# Mutating a minibinder against a Myxococcus Knr4/Smi1-like protein

The target was a Knr4/Smi1-like domain-containing protein from Myxococcus.

Target sequence: MAKSRKSQTPAVEAFGNTWSDCAPALSGDLQSTESALGMKIPKELAKVFQVCAGGRPARNFYESRAHNIEVSVGYIFPLQKQGRRDDLATTYQRIRKHQPTFPEGLLPFAYDNGHANLLGVKVRTGEVVYWLHDDADEPLRLVASDLQAFLSGLTQSPF

Starting minibinder: DELYPEEKFKITEALKKEFKKFKTVEELEKFLEEVEKMDLSSSTREHIKIITHLEILRRRRKNR

Folding the sequences together gives this model.
Amino acid sequence: MAKSRKSQTPAVEAFGNTWSDCAPALSGDLQSTESALGMKIPKELAKVFQVCAGGRPARNFYESRAHNIEVSVGYIFPLQKQGRRDDLATTYQRIRKHQPTFPEGLLPFAYDNGHANLLGVKVRTGEVVYWLHDDADEPLRLVASDLQAFLSGLTQSPF
Amino acid sequence: DELYPEEKFKITEALKKEFKKFKTVEELEKFLEEVEKMDLSSSTREHIKIITHLEILRRRRKNR
């Protein structure tokens, strides 16, 4: 039943992109997520969640020659559960439990399109990083200097 | 006909293990051709194709 649910949510135009399947976060969702994470959500990221949490970007590809990185974005974490098991709070608690080397001060905000690796913001610096769940040697890869650079750098998938 | 997140993760991880068996990009491209012939749901086929194309792109970038 859940797999056959057709999107009833209009696409959202924001951050230079078109977002499908959004479930925008409410103020209570932000607060409860901060409590579960033990981290304050940066203002810029809170705005992303309030506009397009759960959303799948039409321009979903990020490439940086300088950082030698390619990322295909899956979707922004929903903060509301609403029949999902991939909300941010639930996901973070699972990561902390099963991945003891997951960095302190890293706030994940999106799955990649493989649903295996994560994009996150380093709350101290504002940098956007890609966390590789299965790379013990170099699990964090720099993606963009900040969230605005990341969002504005998303392009159409080359494939 | 959408895949659940857990299904996407399992397929991605299985593909990563299979990709270790392929030594060349040409082998991955041949794998894409075989995926079109497999008896798969459209959602599963699309997911496999996305992950395989990402692997091809990654290998081509590293070979520069």
């Amino acid at each position: 039943m859940a797999k056959s649910r057709k999107s009833q949510t209009p696409a959202v135009e924001a951050f230079g992109n078109t977002w499908s399947d959004c479930a925008p976060a409410l103020s209570g969702d932000l607060q409860s997520t901060e409590s579960a994470l033990g981290m304050k959500i940066p203002k810029e990221l809170a705005k992303v969640f309030q506009v397009c949490a759960g959303g799948r970007p039409a321009r979903n590809f990020y490439e940086s020659r300088a950082h030698n990185i390619e990322v295909s974005v899956g979707y922004i974490f929903p903060l509301q559960k609403q029949g999902r098991r991939d909300d941010l709070a639930t996901t973070y608690q699972r990561i902390r439990k099963h991945q003891p080397t997951f960095p302190e001060g890293l706030l994940p905000f999106a799955y990649d399109n493989g649903h295996a690796n994560l994009l996150g913001v380093k709350v101290r610096t504002g940098e956007v990083v890609y966390w590789l769940h299965d790379d013990a040697d170099e699990p964090l890869r720099l993606v963009a200097s900040d969230l605005q650079a990341f969002l504005s750098g998303l392009t159409q998938s080359p494939f | 006909d959408e895949l659940y997140p857990e299904e996407k993760f399992k397929i991605t991880e299985a593909l990563k293990k299979e990709f270790k068996k392929f030594k060349t990009v040409e082998e991955l491209e041949k794998f894409l051709e075989e995926v079109e012939k497999m008896d798969l749901s459209s959602s599963t086929r699309e997911h496999i194709k996305i992950i395989t194309h990402l692997e091809i792109l990654r290998r081509r970038r590293k070979n520069r």

Every structure and effect described here came from computational prediction, with nothing measured in the lab.

## The start of helix 1 and the end of helix 3

Pro5→Gly and His53→Arg in the binder were predicted to strengthen binding. In helix 1, Pro5 had rested against the target's His115, whereas Gly5 hydrogen-bonded to it through the backbone, plausibly helped by the loss of the proline ring. In helix 3, Arg53 lay against the target's Phe159, as histidine had. Binder Leu54 and Leu57 also gained contacts with target Phe61 and Phe159, respectively. Neither mutation could take sole credit, and both entered the parent sequence.

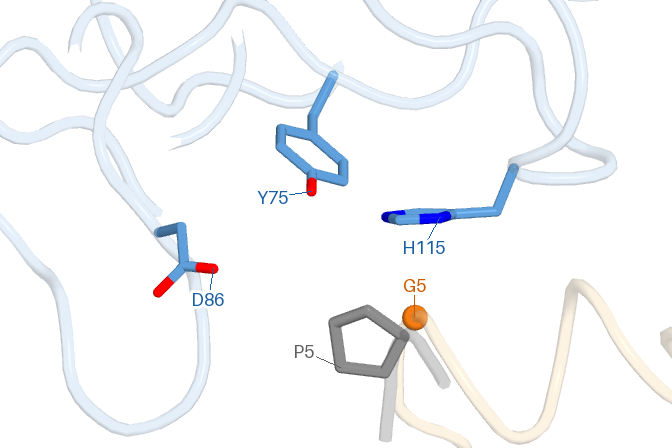
Pro5→Gly near target Tyr75, Asp86 and His115, with the old side chain in gray, the new one in orange and target residues in blue. Here and below, any dashes link polar atoms that lie close in one sampled model; some don't hold up in repeat predictions, and the text doesn't count them.

With Glu2→Leu and Tyr4→Phe in place, the modelled binder appeared to fall far short of the parent sequence. Glu2 had had no steady partner, while Tyr4 had leaned on the target's Arg84. The pair stripped a charge and a hydroxyl from the start of helix 1, but the candidate could not be placed reliably on the target, leaving the cause unclear.

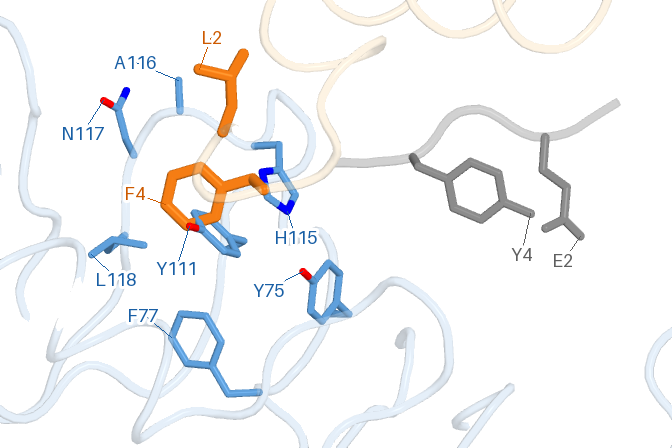
Glu2→Leu and Tyr4→Phe overlaid on the parent's pose, near target Tyr75, Phe77, Tyr111 and His115.

So here was the deal with Glu13→Phe plus Arg61→Gln: predicted binding was much worse, with no dependable pose. Binder Glu13 had sat near the like-charged target Asp134. Binder Arg61 had formed salt bridges with target Glu63 and Glu70, despite the nearby target Arg65. Neutral glutamine cannot make those bridges, a plausible cost, although the bulky Phe13 might also have contributed.

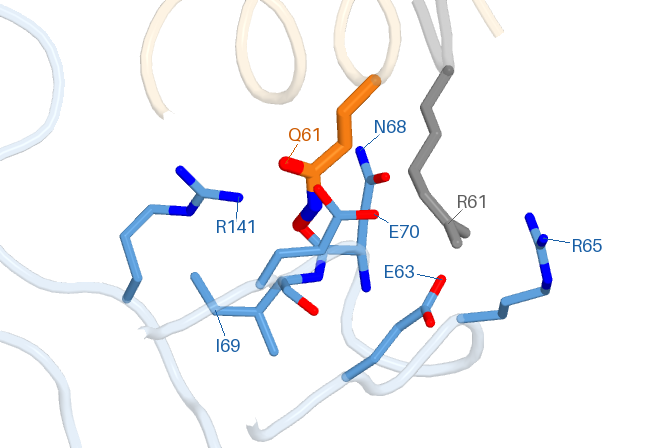
Arg61→Gln among target Glu63, Arg65, Asn68 and Glu70.

The computed effect of Tyr4→Trp with Lys8→Glu was severely detrimental. Binder Tyr4 had contacted target Arg84, and binder Lys8 had been close to target Arg56, so reversing that charge looked reasonable on paper. However, no convincing complex emerged, and the larger ring and the new acid could not be judged separately.

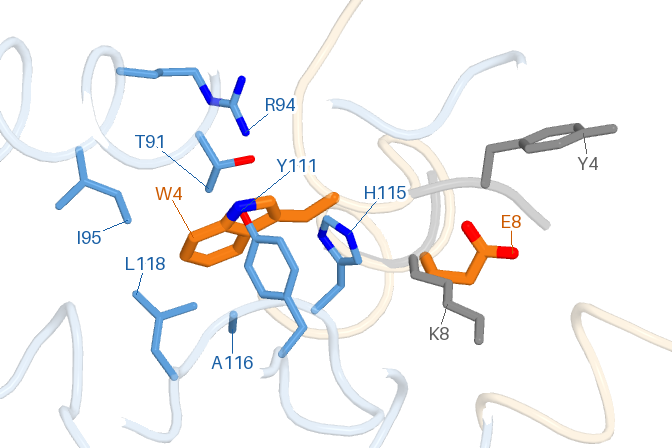
Tyr4→Trp and Lys8→Glu overlaid on the parent's pose, near target Arg94, Tyr111 and His115.

## Helix 3 along the target's strands, and binder position 5

In the presence of Arg58→Lys, predicted binding appeared diminished. Binder Arg58 had held the target's Glu70, a strand residue, through both a salt bridge and a hydrogen bond to its backbone. Lysine kept the charge but found no lasting partner, and binder Leu54 lost contact with target Phe61. Arginine's reach and its branched array of hydrogen-bond donors probably mattered more than charge alone.

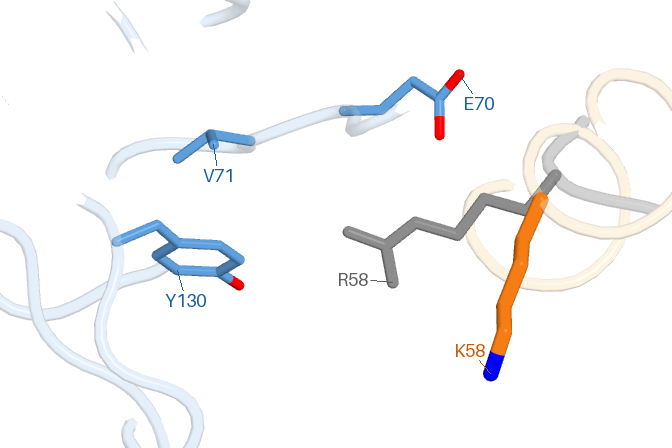
Arg58→Lys beside target Glu70, Val71 and Tyr130.

With Leu54→Met and Arg61→Tyr, the modelled association seemed to deteriorate sharply, leaving no trustworthy pose. Binder Leu54 had nestled against target Phe61 and Phe159, while binder Arg61 had paired with the two glutamates. Methionine is more flexible than leucine and tyrosine is uncharged, so the candidate may have disturbed a hydrophobic and an electrostatic contact at once.

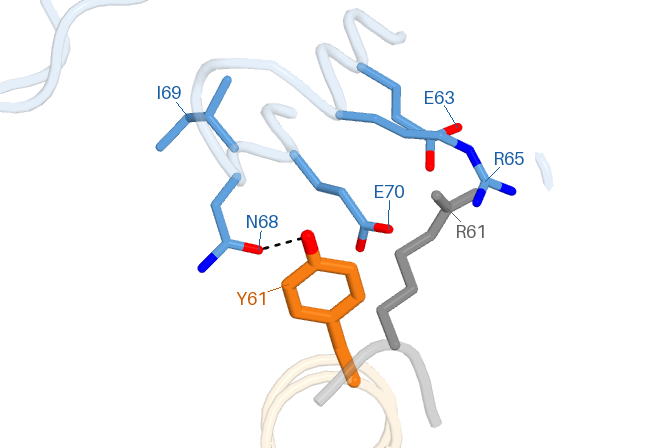
Arg61→Tyr among target Glu63, Arg65, Asn68 and Glu70.

Gly5→Val in the binder was predicted to leave binding about as it was. The pose shifted, though. In place of glycine's hydrogen bond to His115, valine sat against target Thr91, Arg94, Ile95 and Tyr111. Binder Glu2 approached the like-charged target Asp86, and binder Thr12 and Leu54 lost their contacts with target Gly114 and Phe61. The gains and losses apparently cancelled, and the parent sequence kept Gly5.

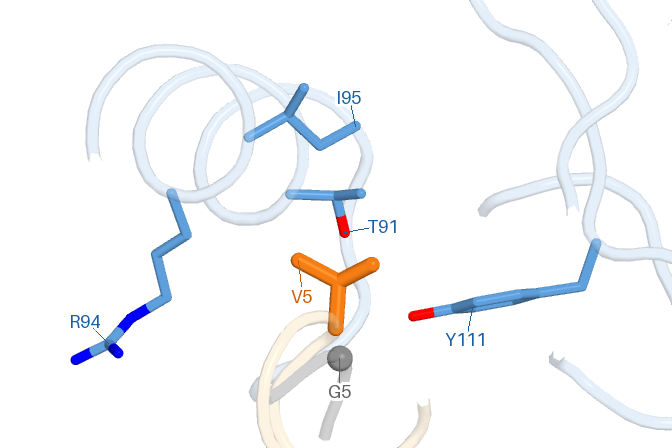
Gly5→Val with the old binder overlaid on the new pose, near target Thr91, Arg94, Ile95 and Tyr111.

With Leu54→Ala in place, the binder appeared to badly underperform the parent sequence in the prediction, and its position on the target became uncertain. Leucine had spanned the target's Phe61 and Phe159, which alanine's single methyl could hardly do. Since nothing else changed, this was good evidence that helix 3 depended on hydrophobic bulk here.

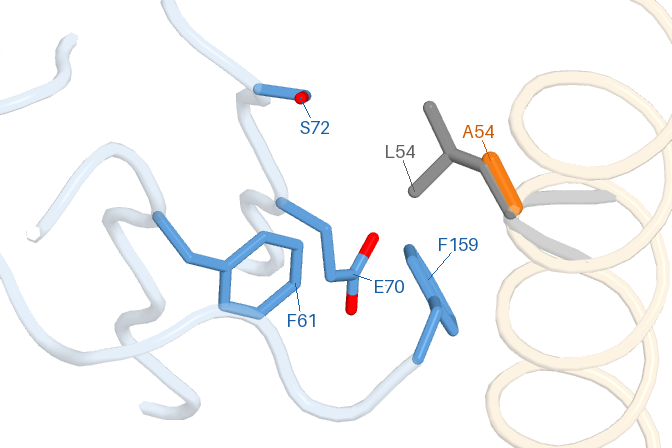
Leu54→Ala overlaid on the parent's pose, near target Phe61, Ser72 and Phe159.

## The middle of helix 1, and the target's glutamate pair

As for the Glu13→Asn candidate, it was expected to bind the target worse. Asparagine removed the like charge beside target Asp134 but made no consistent contact of its own, and binder Tyr4 came away from target Arg84. Relieving the repulsion was evidently not enough. Asparagine's shorter reach and poorer fit to helices might explain the loss.

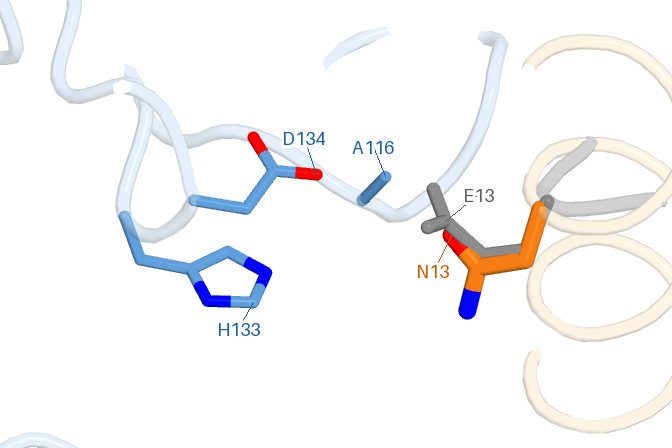
Glu13→Asn near target Ala116, His133 and Asp134.

The predicted effect of Phe9→Gln was roughly neutral. Binder Phe9 had covered target Ala116 and His133, whereas glutamine lay against His115. Meanwhile, binder Thr12 picked up Ala116 and binder Leu57 reached target Pro158. The aromatic ring seemed dispensable, perhaps because other contacts compensated, but the mutation was not carried forward.

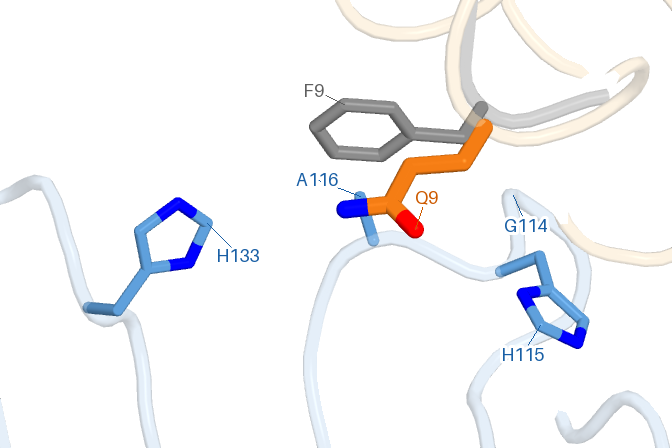
Phe9→Gln near target Gly114, His115, Ala116 and His133.

In the presence of Arg61→Val, computed binding appeared reduced, and no reliable pose was found. A short, branched hydrocarbon could not replace arginine's salt bridges to target Glu63 and Glu70. This was the first candidate to change binder position 61 alone, and it supported the idea that those bridges mattered.

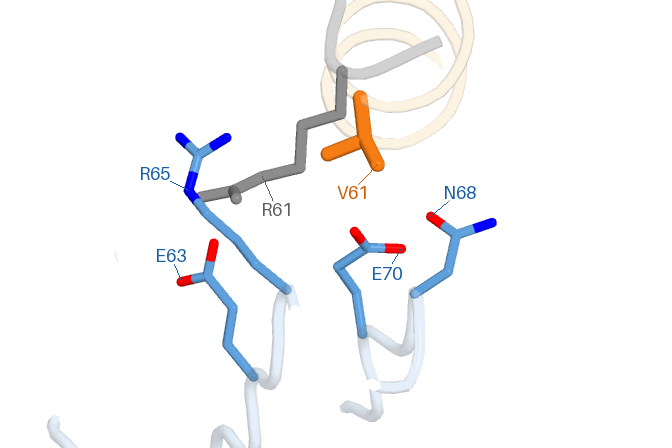
Arg61→Val overlaid on the parent's pose, near target Glu63, Arg65, Asn68 and Glu70.

With Arg61→Met, the predicted association seemed to worsen greatly, again without a well-defined complex. Methionine preserves much of arginine's length but none of its charge. Together with the glutamine, tyrosine and valine candidates, this suggested that the target's glutamates needed a positive partner, and that side-chain bulk was no substitute.

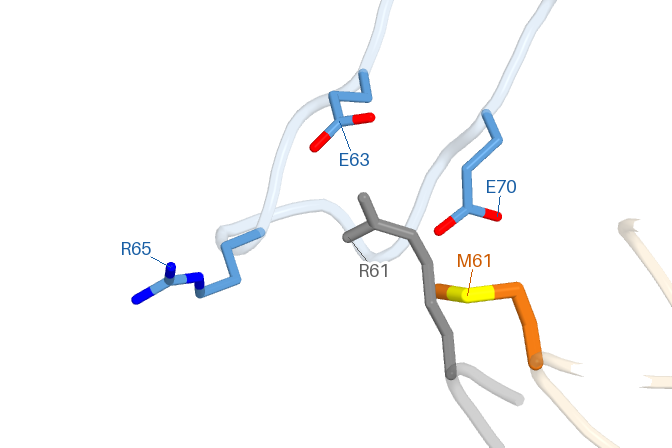
Arg61→Met beside target Glu63, Arg65 and Glu70.

## The target's loops around His115 and Asp134, and its strand at Glu70

Phe9→Lys and Glu13→Leu in the binder were predicted to improve binding. Lys9 lay along target His115 and Ala116, giving up phenylalanine's contact with His133. Leu13 only grazed Ala116 and Asp134, but it removed the like charge and, unlike asparagine, favors helices. Binder Lys8 also gained a hydrogen bond to the backbone of target Asn113, and binder Thr12 settled against Ala116. Both mutations joined the parent sequence, their separate contributions unknown.

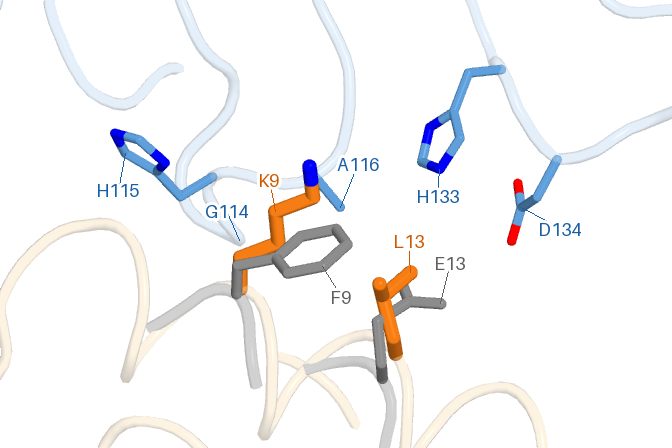
Phe9→Lys and Glu13→Leu near target His115, Ala116, His133 and Asp134.

With Gly5→Pro and Leu13→Thr in place, the modelled binder appeared to trail the parent sequence. Gly5 had by then only brushed target His115, while proline contacted both it and Arg85. Threonine lost leucine's light contacts. Binder Glu2 gained a salt bridge with target Arg56, but binder Lys8 lost its bond to Asn113, and binder Lys9 and Arg58 no longer rested against Ala116 and Glu70. Either mutation could have loosened the fit.

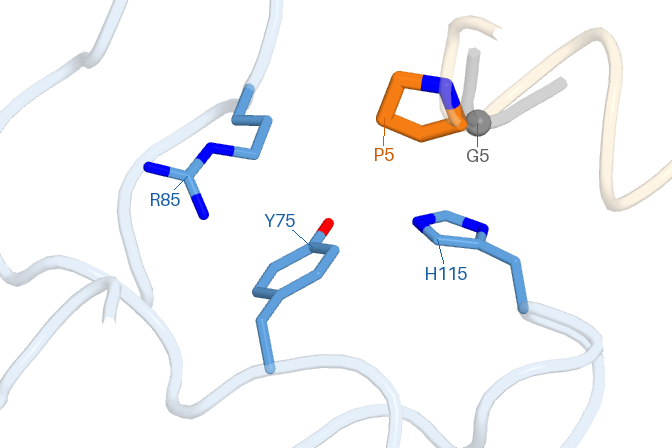
Gly5→Pro near target Tyr75, Arg85 and His115.

Here was how Lys9→Gly, Lys16→Gln and Ile50→Phe came out together: the candidate was predicted to bind better. In helix 3, Ile50 had scarcely reached target Asn113 and Phe159, whereas the larger Phe50 pressed against both, and Ser72 too. In helix 1, Gly9 only skimmed the target's His115 loop, while binder Leu13 moved against Ala116. Gln16 gave up lysine's salt bridge with target Asp134 for a faint contact with Asn117. The added aromatic packing was a plausible source of the gain, though it was never isolated. All three mutations were kept.

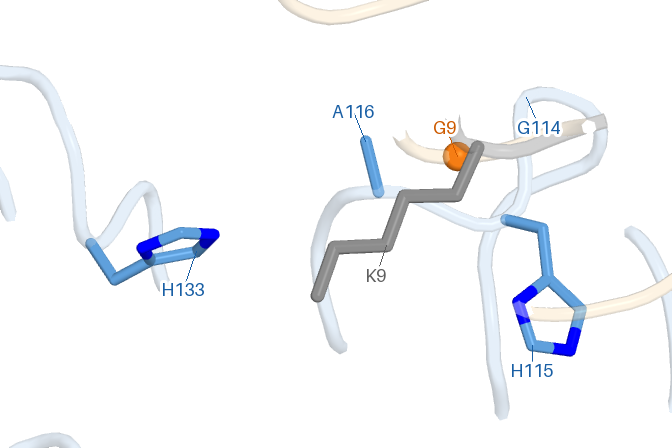
Lys9→Gly near target Gly114, His115, Ala116 and His133.

The modelled effect of Arg58→Met with Lys62→Leu was strongly detrimental. Binder Arg58 had lain against target Glu70 and hydrogen-bonded to its backbone, but methionine, with no side-chain donor, hardly reached it. In the loop after helix 3, both lysine and leucine at position 62 made only glancing contact with target Asn68. Given the earlier Arg58→Lys result, losing the arginine was the likelier cause.

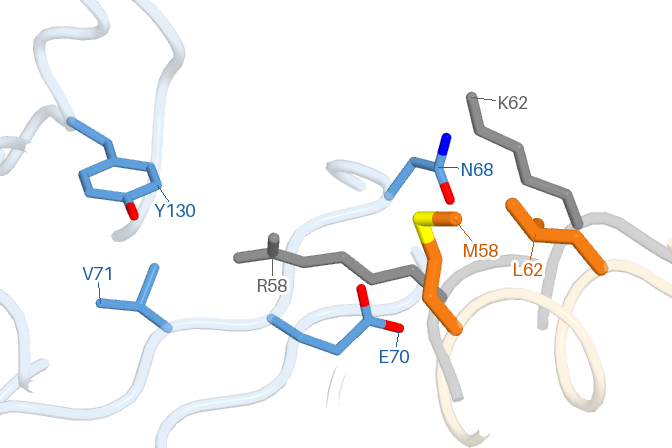
Arg58→Met and Lys62→Leu near target Asn68, Glu70, Val71 and Tyr130.

In the presence of Gln16→Lys, predicted binding appeared enhanced. Glutamine had only brushed target Asn117, whereas lysine hydrogen-bonded to it and restored the salt bridge with Asp134. Binder Leu13 also gained contact with target His133. This single reversion suggested that the earlier triple mutant had improved in spite of Gln16, a reminder that a favorable combination can hide a costly mutation. Lys16 returned to the parent sequence.

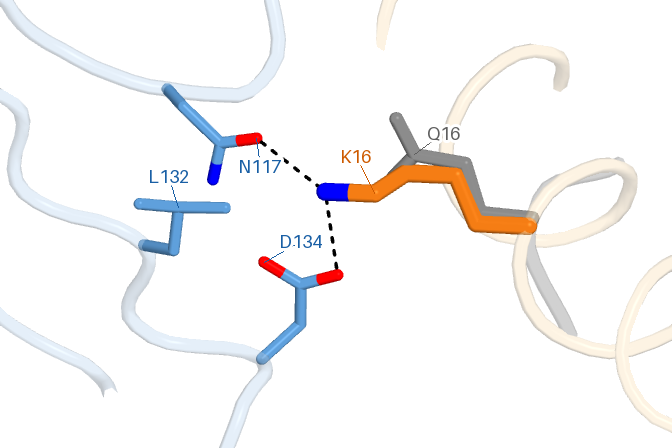
Gln16→Lys beside target Asn117, Leu132 and Asp134.

With Leu13→Ser and Lys62→Arg, the computed association seemed to weaken. Binder Leu13 had covered target Ala116, His133 and Asp134. Serine kept only marginal contact with Ala116 and Asp134, and binder Lys16 lost its hydrogen bond to Asn117. Arg62 went well beyond lysine's slight contact, adding hydrogen bonds to target Asn68 and a salt bridge with Glu70, though it also approached target Arg141. The losses along helix 1 may have outweighed those gains, but Arg62 was not tried alone.

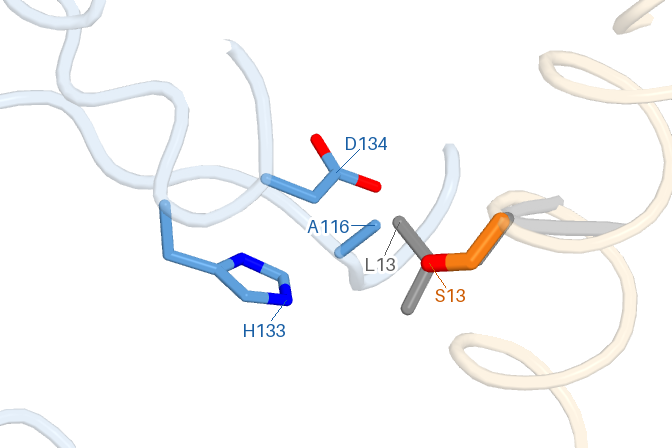
Leu13→Ser near target Ala116, His133 and Asp134.

## The whole interface

The best design overall was the Gln16→Lys candidate, which had a confidently modelled interface and was predicted to bind far better than the starting minibinder. It differed from the start by Pro5→Gly, Phe9→Gly, Glu13→Leu, Ile50→Phe and His53→Arg.

Final sequence: DELYGEEKGKITLALKKEFKKFKTVEELEKFLEEVEKMDLSSSTREHIKFITRLEILRRRRKNR

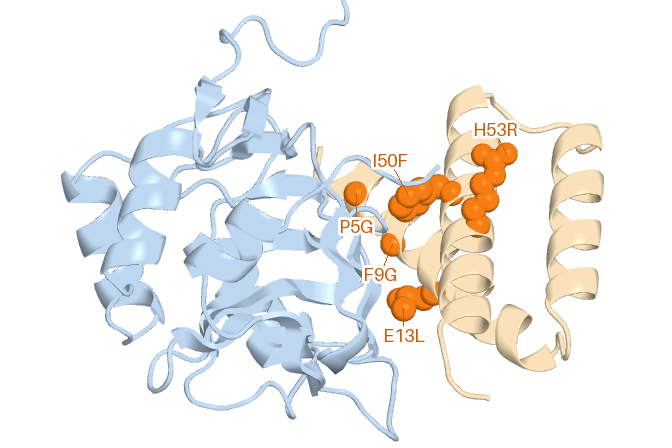
The final complex, with the target in pale blue, the binder in pale orange and the side chains that differ from the start as orange spheres.

On helix 3, the predictions favored hydrophobic bulk against the target's Phe61 and Phe159. Binder Leu54 had the clearest support, with Phe50, Arg53 and Leu57 completing the contact. Next to that patch, they favored arginine at binder positions 58 and 61, which in the final model engaged the backbone of target Glu70 and the side chain of Glu63, respectively.

On helix 1, the predictions favored Lys16 against target Asn117 and Asp134 and, less conclusively, leucine at position 13 over Ala116 and His133. Binder Gly5, Lys8 and Thr12 supplied hydrogen bonds to the target loop from Asn113 to His115. Position 9 seemed tolerant, and position 5 accepted valine with a change of pose.

The predictions argued against shrinking Leu54, neutralizing Arg61 or Lys16, replacing Arg58 even with lysine, and putting a small polar residue at position 13. They also suggested caution with binder Glu2, Tyr4 and Lys8, although those were only ever mutated in pairs.